Scientist: One face of a C40 family peptidase from Arthrobacter sp. UM1 mixes greasy side chains with charged ones and exposed backbone. How does a nanobody cover the greasy parts without burying polar groups that then have no partner?

The target sequence is: TKGGMDCSGFTRWVYSKAYGRDVLGATTAAQQSRSGKLTSAPQAGDLVLYSKGSAGTAYHVAIYLGNGRIAHEPKPGMRMTYGTLPSPKYSTAHVYYVHVQ

The starting nanobody is: QVQLVESGGGSVQAGGSLRLSCAASGKGVILFNIGWFRQAPGKEREGVAALGWLDDSTYYADSVKGRFTVSLDNAKNTVYLQMNSLKPEDTALYYCAASKNYRPLGVRPSDFDYWGQGTQVTVSA

Structure prediction before any mutation:
């Protein structure tokens, strides 16, 4: 549904800056769901995956900021915005957290 | 492990300018805020300026607003503090600091996890 540089492009960019290289390498939320371990206790920096099914079929991804806050680019061409958990815009989604490894 | 290294300090006459640099190195940690702090002899450490890494937002203490500018060079992972119209009151040891947790942008020292060693700025009358 999303072309390259949208929600997952933002998370990819964040991680490439933190690591000095393109560690996520993936261009979709679903692909990024496999970049580490699922956790029920997310920390700041972890990926937040939104899916109508499993994490592996996620359609949206954000960066967890801690304290119920997220950062993401929700649509192609939009700038980064802050949001919350729970996420009213994605209220029908299952939410998963991935600690990138 | 994040290491922060300040540079660019020195002596300058009142009215002059200096640019401080804070080079961040280390991998595996997302940094959210970068702050500049200073401490003069016999005084408490005070926040000077801060920059939000993700959104480029900036904060300035009232005492430096209009004279100091914080900026980021993403390619070099370096944050700068441009200090213009310097006054003797700006004399201090200047530190950069970084946070690994998201916080609203500000200059509370307790919100920062990594600290540099400091660079001295001395402004003569």
């Amino acid at each position: 549904t999303k072309g390259g540089m949208d929600c997952s492009g933002f998370t990819r960019w964040v991680y490439s800056k933190a690591y000095g290289r393109d560690v996520l390498g993936a261009t979709t939320a679903a692909q990024q769901s496999r970049s580490g371990k699922l956790t029920s206790a997310p920390q700041a920096g972890d990926l937040v995956l939104y899916s109508k099914g499993s994490a592996g079929t996620a359609y949206h991804v954000a960066i967890y900021l801690g304290n119920g806050r997220i950062a993401h680019e929700p649509k192609p061409g939009m700038r980064m915005t802050y949001g919350t958990l729970p996420s009213p815009k994605y209220s029908t989604a299952h939410v998963y957290y991935v600690h990138v490894q | 492990q994040v290491q922060l290294v300040e540079s660019g300090g020195g002596s300058v006459q009142a009215g002059g300018s200096l640019r401080l640099s804070c080079a961040a190195s280390g991998k595996g940690v997302i940094l959210f805020n970068i702050g500049w702090f200073r401490q003069a002899p016999g005084k408490e450490r005070e926040g000077v300026a801060a920059l939000g890494w993700l959104d480029d937002s900036t904060y300035y203490a009232d005492s430096v607003k209009g004279r100091f500018t914080v900026s980021l060079d993403n390619a070099k992972n370096t944050v700068y503090l441009q200090m213009n119209s310097l006054k003797p009151e700006d004399t201090a040891l200047y530190y950069c600091a970084a946070s690994k947790n998201y916080r609203p942008l500000g200059v509370r020292p307790s919100d920062f996890d990594y600290w540099g060693q400091g660079t001295q700025v001395t402004v003569s009358a």

Colleague: Every structure and outcome here is a computational prediction, and none comes from an assay. Numbering runs sequentially along each chain, with no antibody scheme. Changed residues are always the binder's, and those they touch are the target's.

At the start, the binder's CDR1 loop lies against a target helix carrying Val14, Tyr15, Ala18 and Tyr19, and extends to Leu65. CDR2 meets Val14, Lys17 and Tyr82, while CDR3 rests on Leu65 and Tyr82. Each candidate is built from, and compared with, the best design so far, the incumbent.

Scientist: Take Gly28 to Leu in CDR1, with Asn101 to Phe and Arg103 to Ile in CDR3. The old residues only graze the target: Gly28 at Ala18 and Tyr19, Asn101 at Ala44, Arg103 at Asn67. Is predicted binding looser or tighter?

Colleague: Looser, with no reliable pose to explain why. Adding greasy bulk at the rim doesn't pay off here.

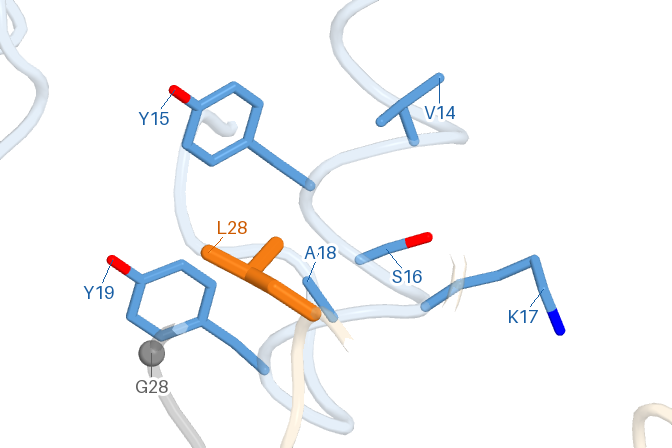
Gly28 to Leu, overlaid on the earlier pose near Ala18 and Tyr19, with the old residue gray, the new one orange and the target's residues blue. These views use one predicted model apiece and draw its polar contacts as dashes; only those that persist from model to model count as bonds in the text.

Scientist: Val29 brushes Ala18, Phe32 rests on Ala44 and Leu65, and Asp55 in CDR2 hydrogen-bonds to Tyr82. If we make Val29 to Leu, Phe32 to Tyr and Asp55 to Met, do we lose affinity?

Colleague: Yes, predicted affinity falls sharply, and the pose is uncertain. Methionine can't replace aspartate's hydrogen bond, which may contribute.

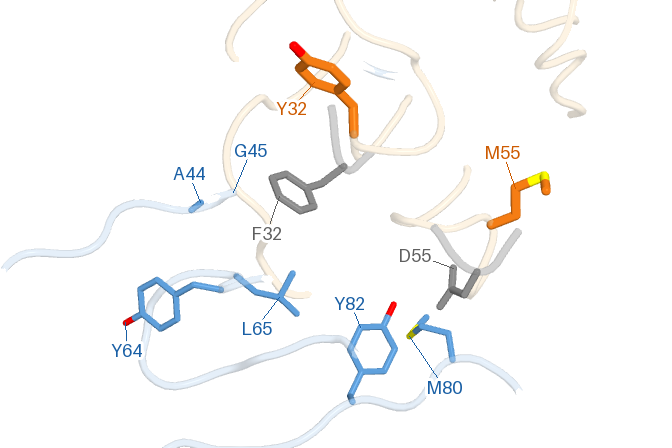
Phe32 to Tyr and Asp55 to Met, overlaid on the earlier pose near Ala44, Leu65 and Tyr82.

Scientist: Ile30 nestles among Val14, Tyr15, Ala18 and Gly45, and Leu54 leans on Val14. Does binding get worse or better with Ile30 to Arg and Leu54 to Ile?

Colleague: Worse, the prediction says. No dependable pose emerges, but a charge probably sits poorly in Ile30's largely nonpolar niche.

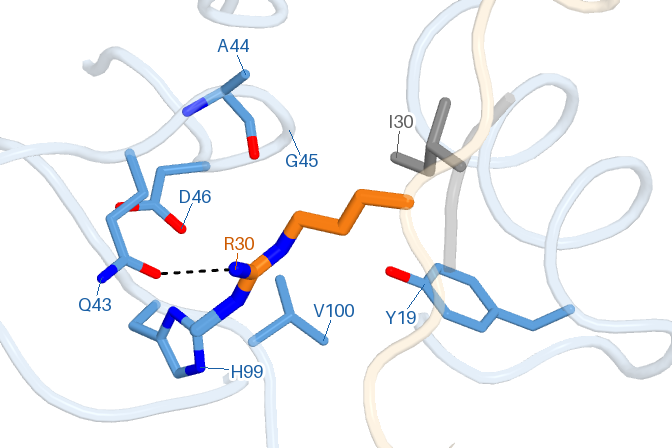
Ile30 to Arg, with target Tyr19, Ala44, Gly45 and Asp46.

Scientist: Consider Phe32 to Ile and Tyr102 to Trp. Phe32 contacts Ala44 and Leu65, and Tyr102 covers Leu65 and Tyr82. Is the modelled grip weaker or stronger?

Colleague: Far stronger, so both changes enter the incumbent. Ile32 keeps only Leu65. Trp102 spreads over Leu65, Arg69 and Tyr82, pairs backbone to backbone with Leu65, and adds a backbone hydrogen bond to Asn67. The binder's Ile30 trades Ala18 for Ile63, and Asp55 now packs against Tyr82 instead of hydrogen-bonding to it. The broader ring plausibly covers more surface while seating the backbone, though the two changes share the credit.

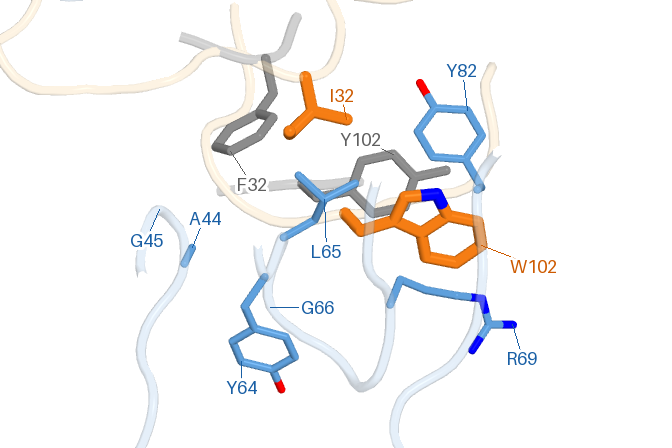
Tyr102 to Trp and Phe32 to Ile, with target Ala44, Leu65, Arg69 and Tyr82.

Scientist: Ile32 sits on Leu65, and Arg103 skims Asn67. Do Ile32 to Phe and Arg103 to Ser cost affinity?

Colleague: Yes, predicted affinity drops. Phe32 reaches Ala44, Ile63 and Leu65, while Ser103 makes no lasting contact. The binder's Ile30 swaps Ile63 back for Ala18, Asp55 leaves Met80, and Trp102 loses its bond to Asn67. A local gain may be unsettling the neighbours.

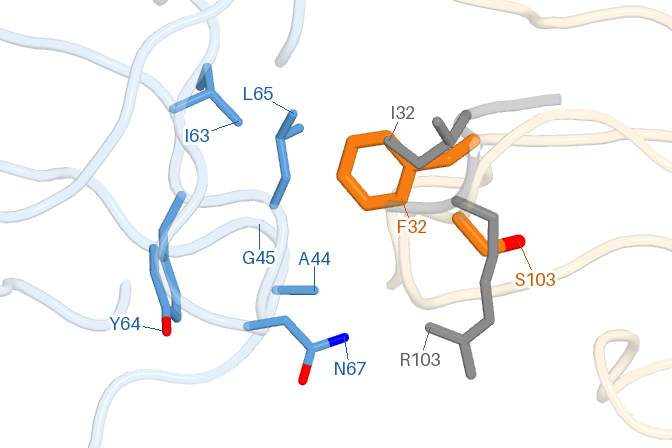
Ile32 to Phe and Arg103 to Ser, with target Ala44, Ile63, Leu65 and Asn67.

Scientist: Gly28 grazes Ala18 and Tyr19, Trp53 lies against Lys17, and Asn101 skirts Ala44 and the Leu65 to Asn67 stretch. Worse or better with Gly28 to Ala, Trp53 to Leu and Asn101 to Tyr?

Colleague: Much worse, as computed. Ala28 settles on Tyr19 and Tyr101 on Ala44, but Leu53 hardly reaches Trp13 and Lys17, and the binder's Ile30 loses Ile63. Leucine probably can't replace an aromatic face alongside lysine.

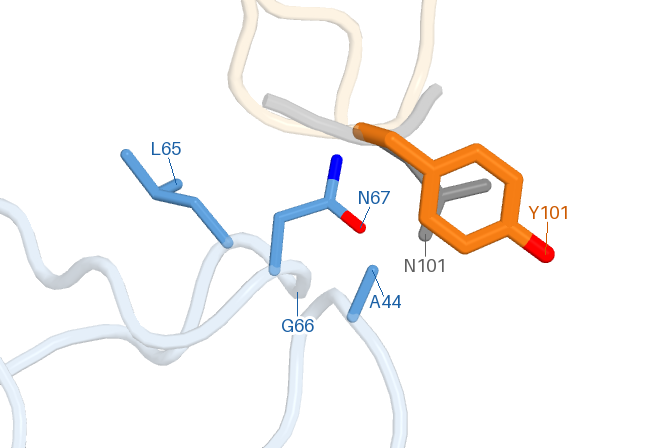
Asn101 to Tyr, with target Ala44, Leu65, Gly66 and Asn67.

Scientist: Ile30 contacts Val14, Tyr15, Gly45 and Ile63, Leu54 contacts Val14, and Asp55 lies on Met80 and Tyr82. With Ile30 to Leu, Leu54 to Glu and Asp55 to Thr, is the hold looser or tighter?

Colleague: Far looser in the prediction, with no trustworthy pose. Putting glutamate's charge against Val14 is one plausible cost.

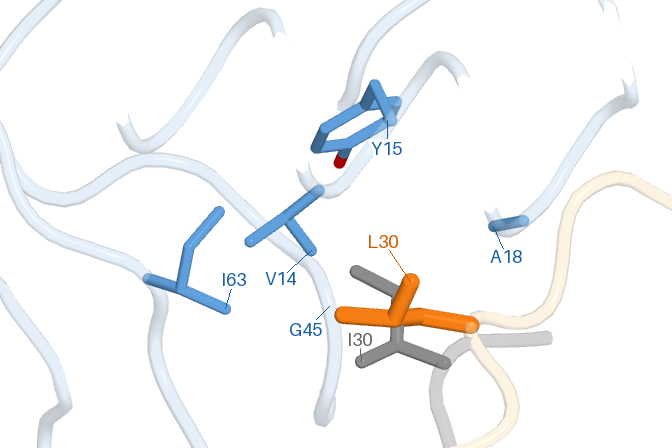
Ile30 to Leu, with target Val14, Tyr15, Gly45 and Ile63.

Scientist: Asn101 is only lightly engaged, while Trp102 has its three packing partners and backbone bonds. Do we lose affinity with Asn101 to Arg and Trp102 to Phe?

Colleague: Yes, modelled affinity falls. Arg101 finds no stable partner. Phe102 still covers Leu65, Arg69 and Tyr82, but both hydrogen bonds go, and the binder's Asp55 slips off Tyr82. Ring size may help position the backbone.

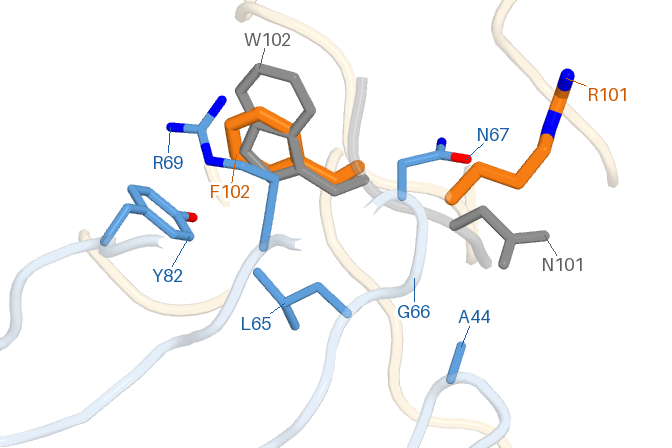
Trp102 to Phe and Asn101 to Arg, with target Leu65, Asn67, Arg69 and Tyr82.

Scientist: Gly26 in CDR1 just reaches Ala18, and Asn101 skirts Ala44 and Leu65 through Asn67. Is binding worse or better with Gly26 to Lys and Asn101 to Thr?

Colleague: Most likely neither: the prediction is about level, and the incumbent stays. Lys26 brushes Lys17 and Ala18, and Thr101 remains peripheral. Target Lys17 loses Trp53's packing and a hydrogen bond from framework Asn74, so those contacts seem dispensable here.

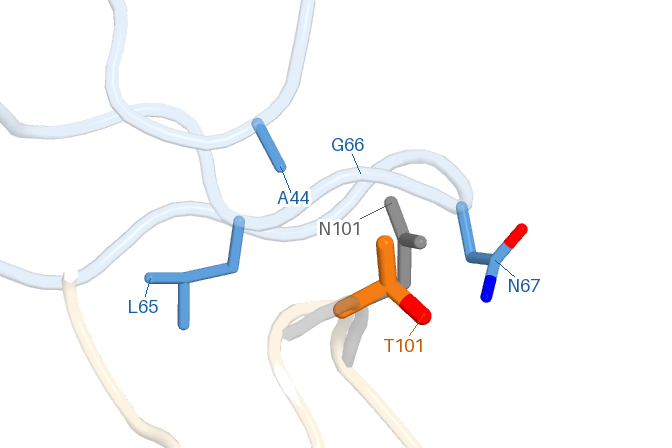
Asn101 to Thr, with target Ala44, Leu65, Gly66 and Asn67.

Scientist: Take Val29 to Gln, Ser57 to Arg in CDR2, and Asn101 to Leu. Val29 brushes Ala18, Ser57 has no lasting contact, and Asn101 skirts that same stretch. Weaker or stronger?

Colleague: Stronger, by the prediction, and all three join the incumbent. Gln29 and Leu101 keep the same faint contacts, and Arg57 just reaches Tyr82. So little differs that the contacts don't explain the gain.

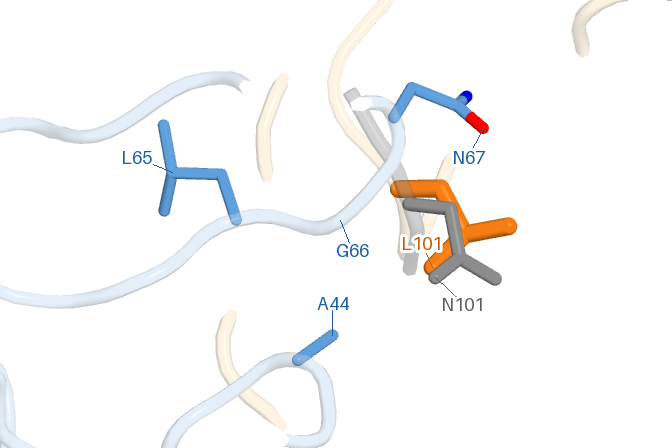
Asn101 to Leu, with target Ala44, Leu65, Gly66 and Asn67.

Scientist: In this incumbent, Gly28 forms a backbone hydrogen bond with Ala18's backbone. Arg57 grazes Tyr82, and Trp102 holds Leu65, Asn67, Arg69 and Tyr82. Do Gly28 to His, Arg57 to Lys and Trp102 to Leu cost affinity?

Colleague: Yes, a great deal of predicted affinity, and the pose is unresolved. Leucine lacks the indole's broad face, and histidine may crowd the target helix.

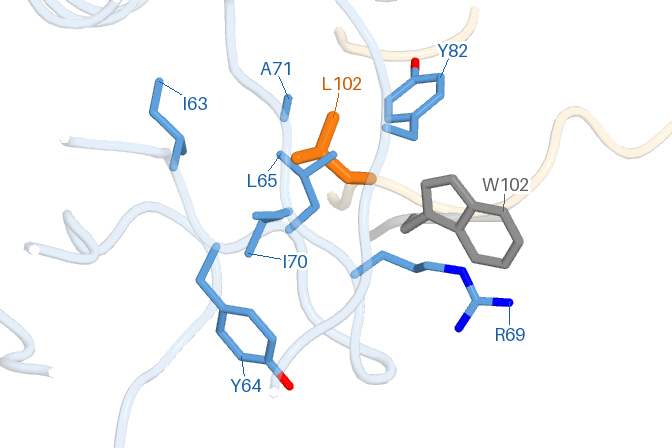
Trp102 to Leu, overlaid on the earlier pose near Leu65, Arg69 and Tyr82.

Scientist: What about Gly28 to Pro and Trp102 to Phe, at the positions bonded to Ala18 and Leu65? Worse or better?

Colleague: Much worse, as modelled, with no settled pose. Proline restricts the backbone and has no amide hydrogen to donate, so both backbone pairings may suffer.

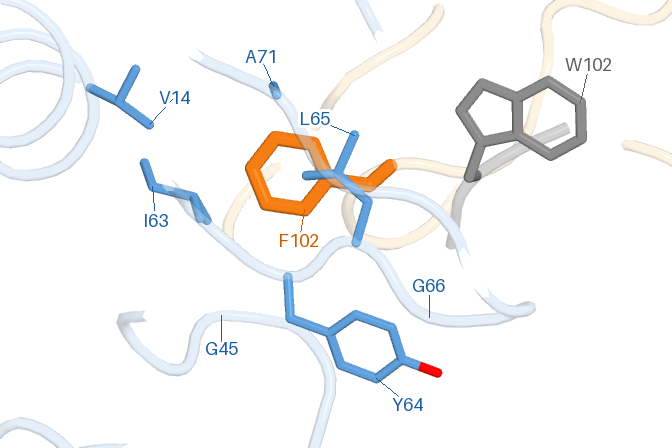
Trp102 to Phe, overlaid on the earlier pose near Ile63, Leu65 and Gly66.

Scientist: Trp53 lies against Lys17, and Asp55 against Met80 and Tyr82. Do Trp53 to Gln and Asp55 to His loosen or tighten binding?

Colleague: They are predicted to loosen it greatly. Without a credible pose, I can only suspect the loss of the aromatic face, the short acid, or both.

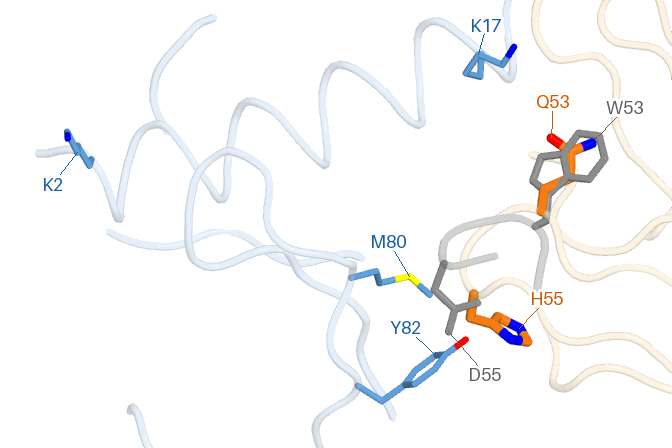
Asp55 to His and Trp53 to Gln, with target Lys2, Lys17, Met80 and Tyr82.

Scientist: Leu54 leans on Val14, Asp55 on Met80 and Tyr82, and Leu101 is at the rim. If we make Leu54 to Phe, Asp55 to Glu and Leu101 to Ile, do we lose affinity?

Colleague: Yes, computed affinity falls steeply. Yet Phe54 reaches Phe10, Trp13, Val14 and Met80, Glu55 hydrogen-bonds to Tyr82 while leaving Met80, and Ile101 packs against Gly66 and Asn67. The richer contacts don't account for the loss.

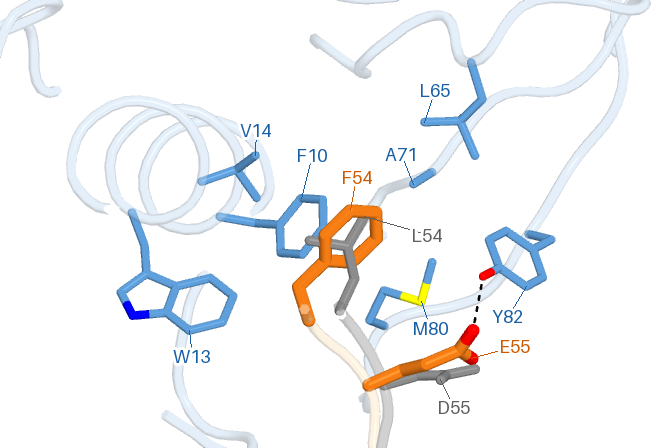
Leu54 to Phe and Asp55 to Glu, with target Phe10, Trp13, Val14, Met80 and Tyr82.

Scientist: Gly28 bonds to Ala18, Leu54 meets Val14, and Asp55 meets Met80 and Tyr82. Worse or better with Gly28 to Arg, Leu54 to Val and Asp55 to Tyr?

Colleague: Far worse in the prediction, and the binder can't be placed reliably. Two small residues become bulky, which may spoil a close fit.

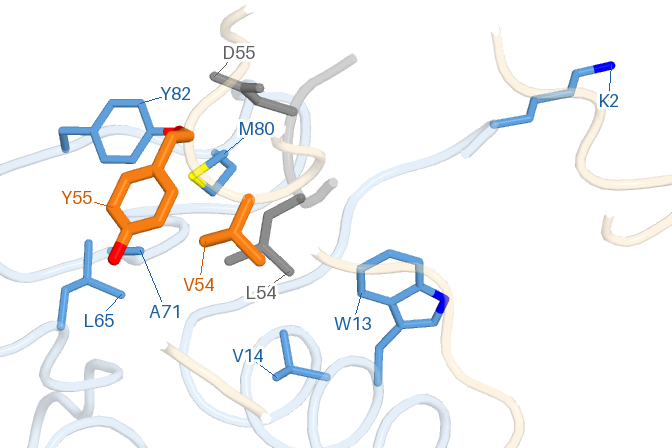
Leu54 to Val and Asp55 to Tyr, overlaid on the earlier pose near Val14, Met80 and Tyr82.

Scientist: Consider Gly28 to Tyr, Leu101 to Trp and Arg103 to Lys. Gly28 has its Ala18 bond, and the other two skim the target around Asn67. Weaker or stronger?

Colleague: Much weaker, as computed. Tyr28 rests on Tyr19, Trp101 on Ala44 and Gly66, and Lys103 still grazes Asn67. The Ala18 bond is gone, and the new packing may not repay that.

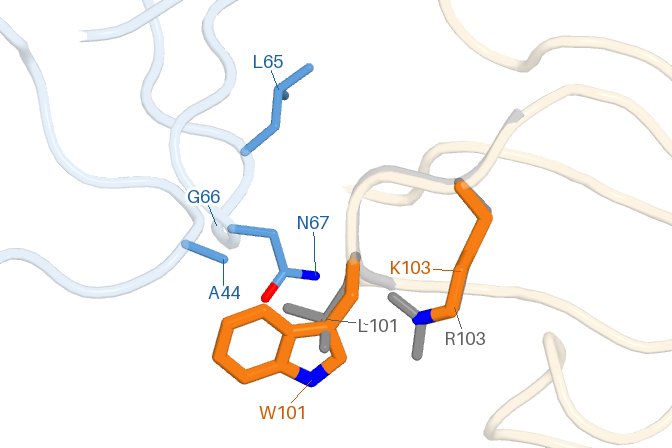
Leu101 to Trp and Arg103 to Lys, with target Ala44, Gly66 and Asn67.

Scientist: Lys27 in CDR1 lies along Tyr19, and Asp55 on Met80 and Tyr82. Do Lys27 to Asn and Asp55 to Glu cost affinity?

Colleague: Yes, predicted affinity drops heavily. Asn27 scarcely reaches Tyr19, and Glu55 keeps Tyr82 but loses Met80. Length probably matters at both positions, since even keeping the acid doesn't preserve its contacts.

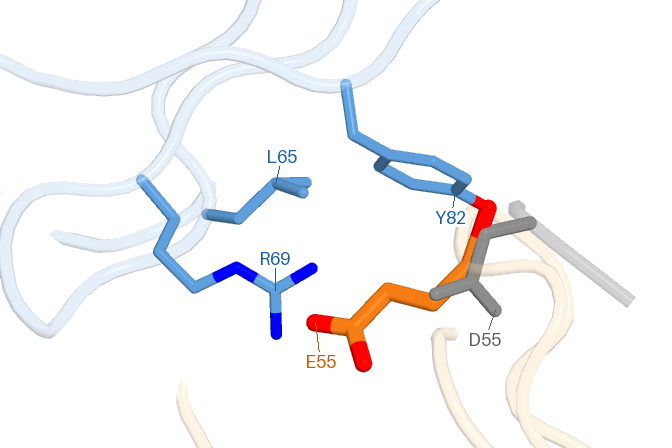
Asp55 to Glu, with the old binder overlaid on the new pose near Leu65, Arg69 and Tyr82.

Scientist: Gly28 bonds to Ala18, and Arg103 brushes Asn67. Is binding worse or better with Gly28 to Met and Arg103 to Leu?

Colleague: Much worse, the prediction says, with no convincing pose. Every candidate replacing Gly28 does poorly, suggesting a need for glycine's small size or flexibility, though the same holds for replacing Arg103.

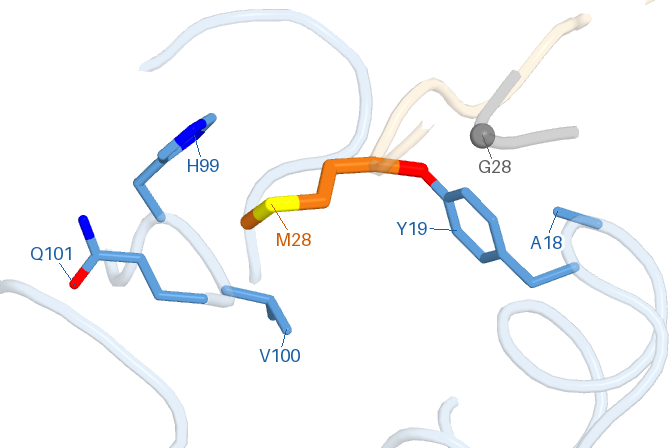
Gly28 to Met, with target Ala18, Tyr19 and His99.

Scientist: Which design comes out best overall?

Colleague: The one carrying Phe32 to Ile, Tyr102 to Trp, Val29 to Gln, Ser57 to Arg and Asn101 to Leu. It is predicted to bind far better than the start, with moderate confidence in its interface.

Its sequence is: QVQLVESGGGSVQAGGSLRLSCAASGKGQILINIGWFRQAPGKEREGVAALGWLDDRTYYADSVKGRFTVSLDNAKNTVYLQMNSLKPEDTALYYCAASKLWRPLGVRPSDFDYWGQGTQVTVSA

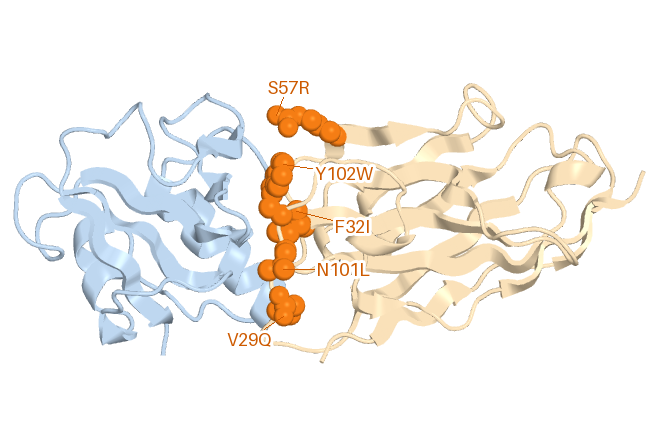
The whole final complex, with the target pale blue, the binder pale orange and side chains that differ from the start as orange spheres.

Scientist: So what does this target want from a binder?

Colleague: The predictions favor tryptophan at 102, covering Leu65, Arg69 and Tyr82 with backbone bonds to Leu65 and Asn67, together with a compact isoleucine at 32 on Leu65. Along the target helix, they favor aliphatic Ile30 and Leu54 against Val14, a long Lys27 on Tyr19, and Gly28 bonded to Ala18. Target Lys17 takes Trp53's aromatic face and hydrogen bonds from framework Asn74 and Asn77, while the short Asp55 suits Met80 and Tyr82.

There is some latitude at binder positions 26, 29, 57 and 101. The predictions discourage charges at 30 or 54, a smaller side chain at 102, aromatic bulk at 101, and replacing Gly28, Asp55 or Arg103. Because the changes always come in groups, each preference is an inference, and extra contacts alone are a poor guide to predicted binding.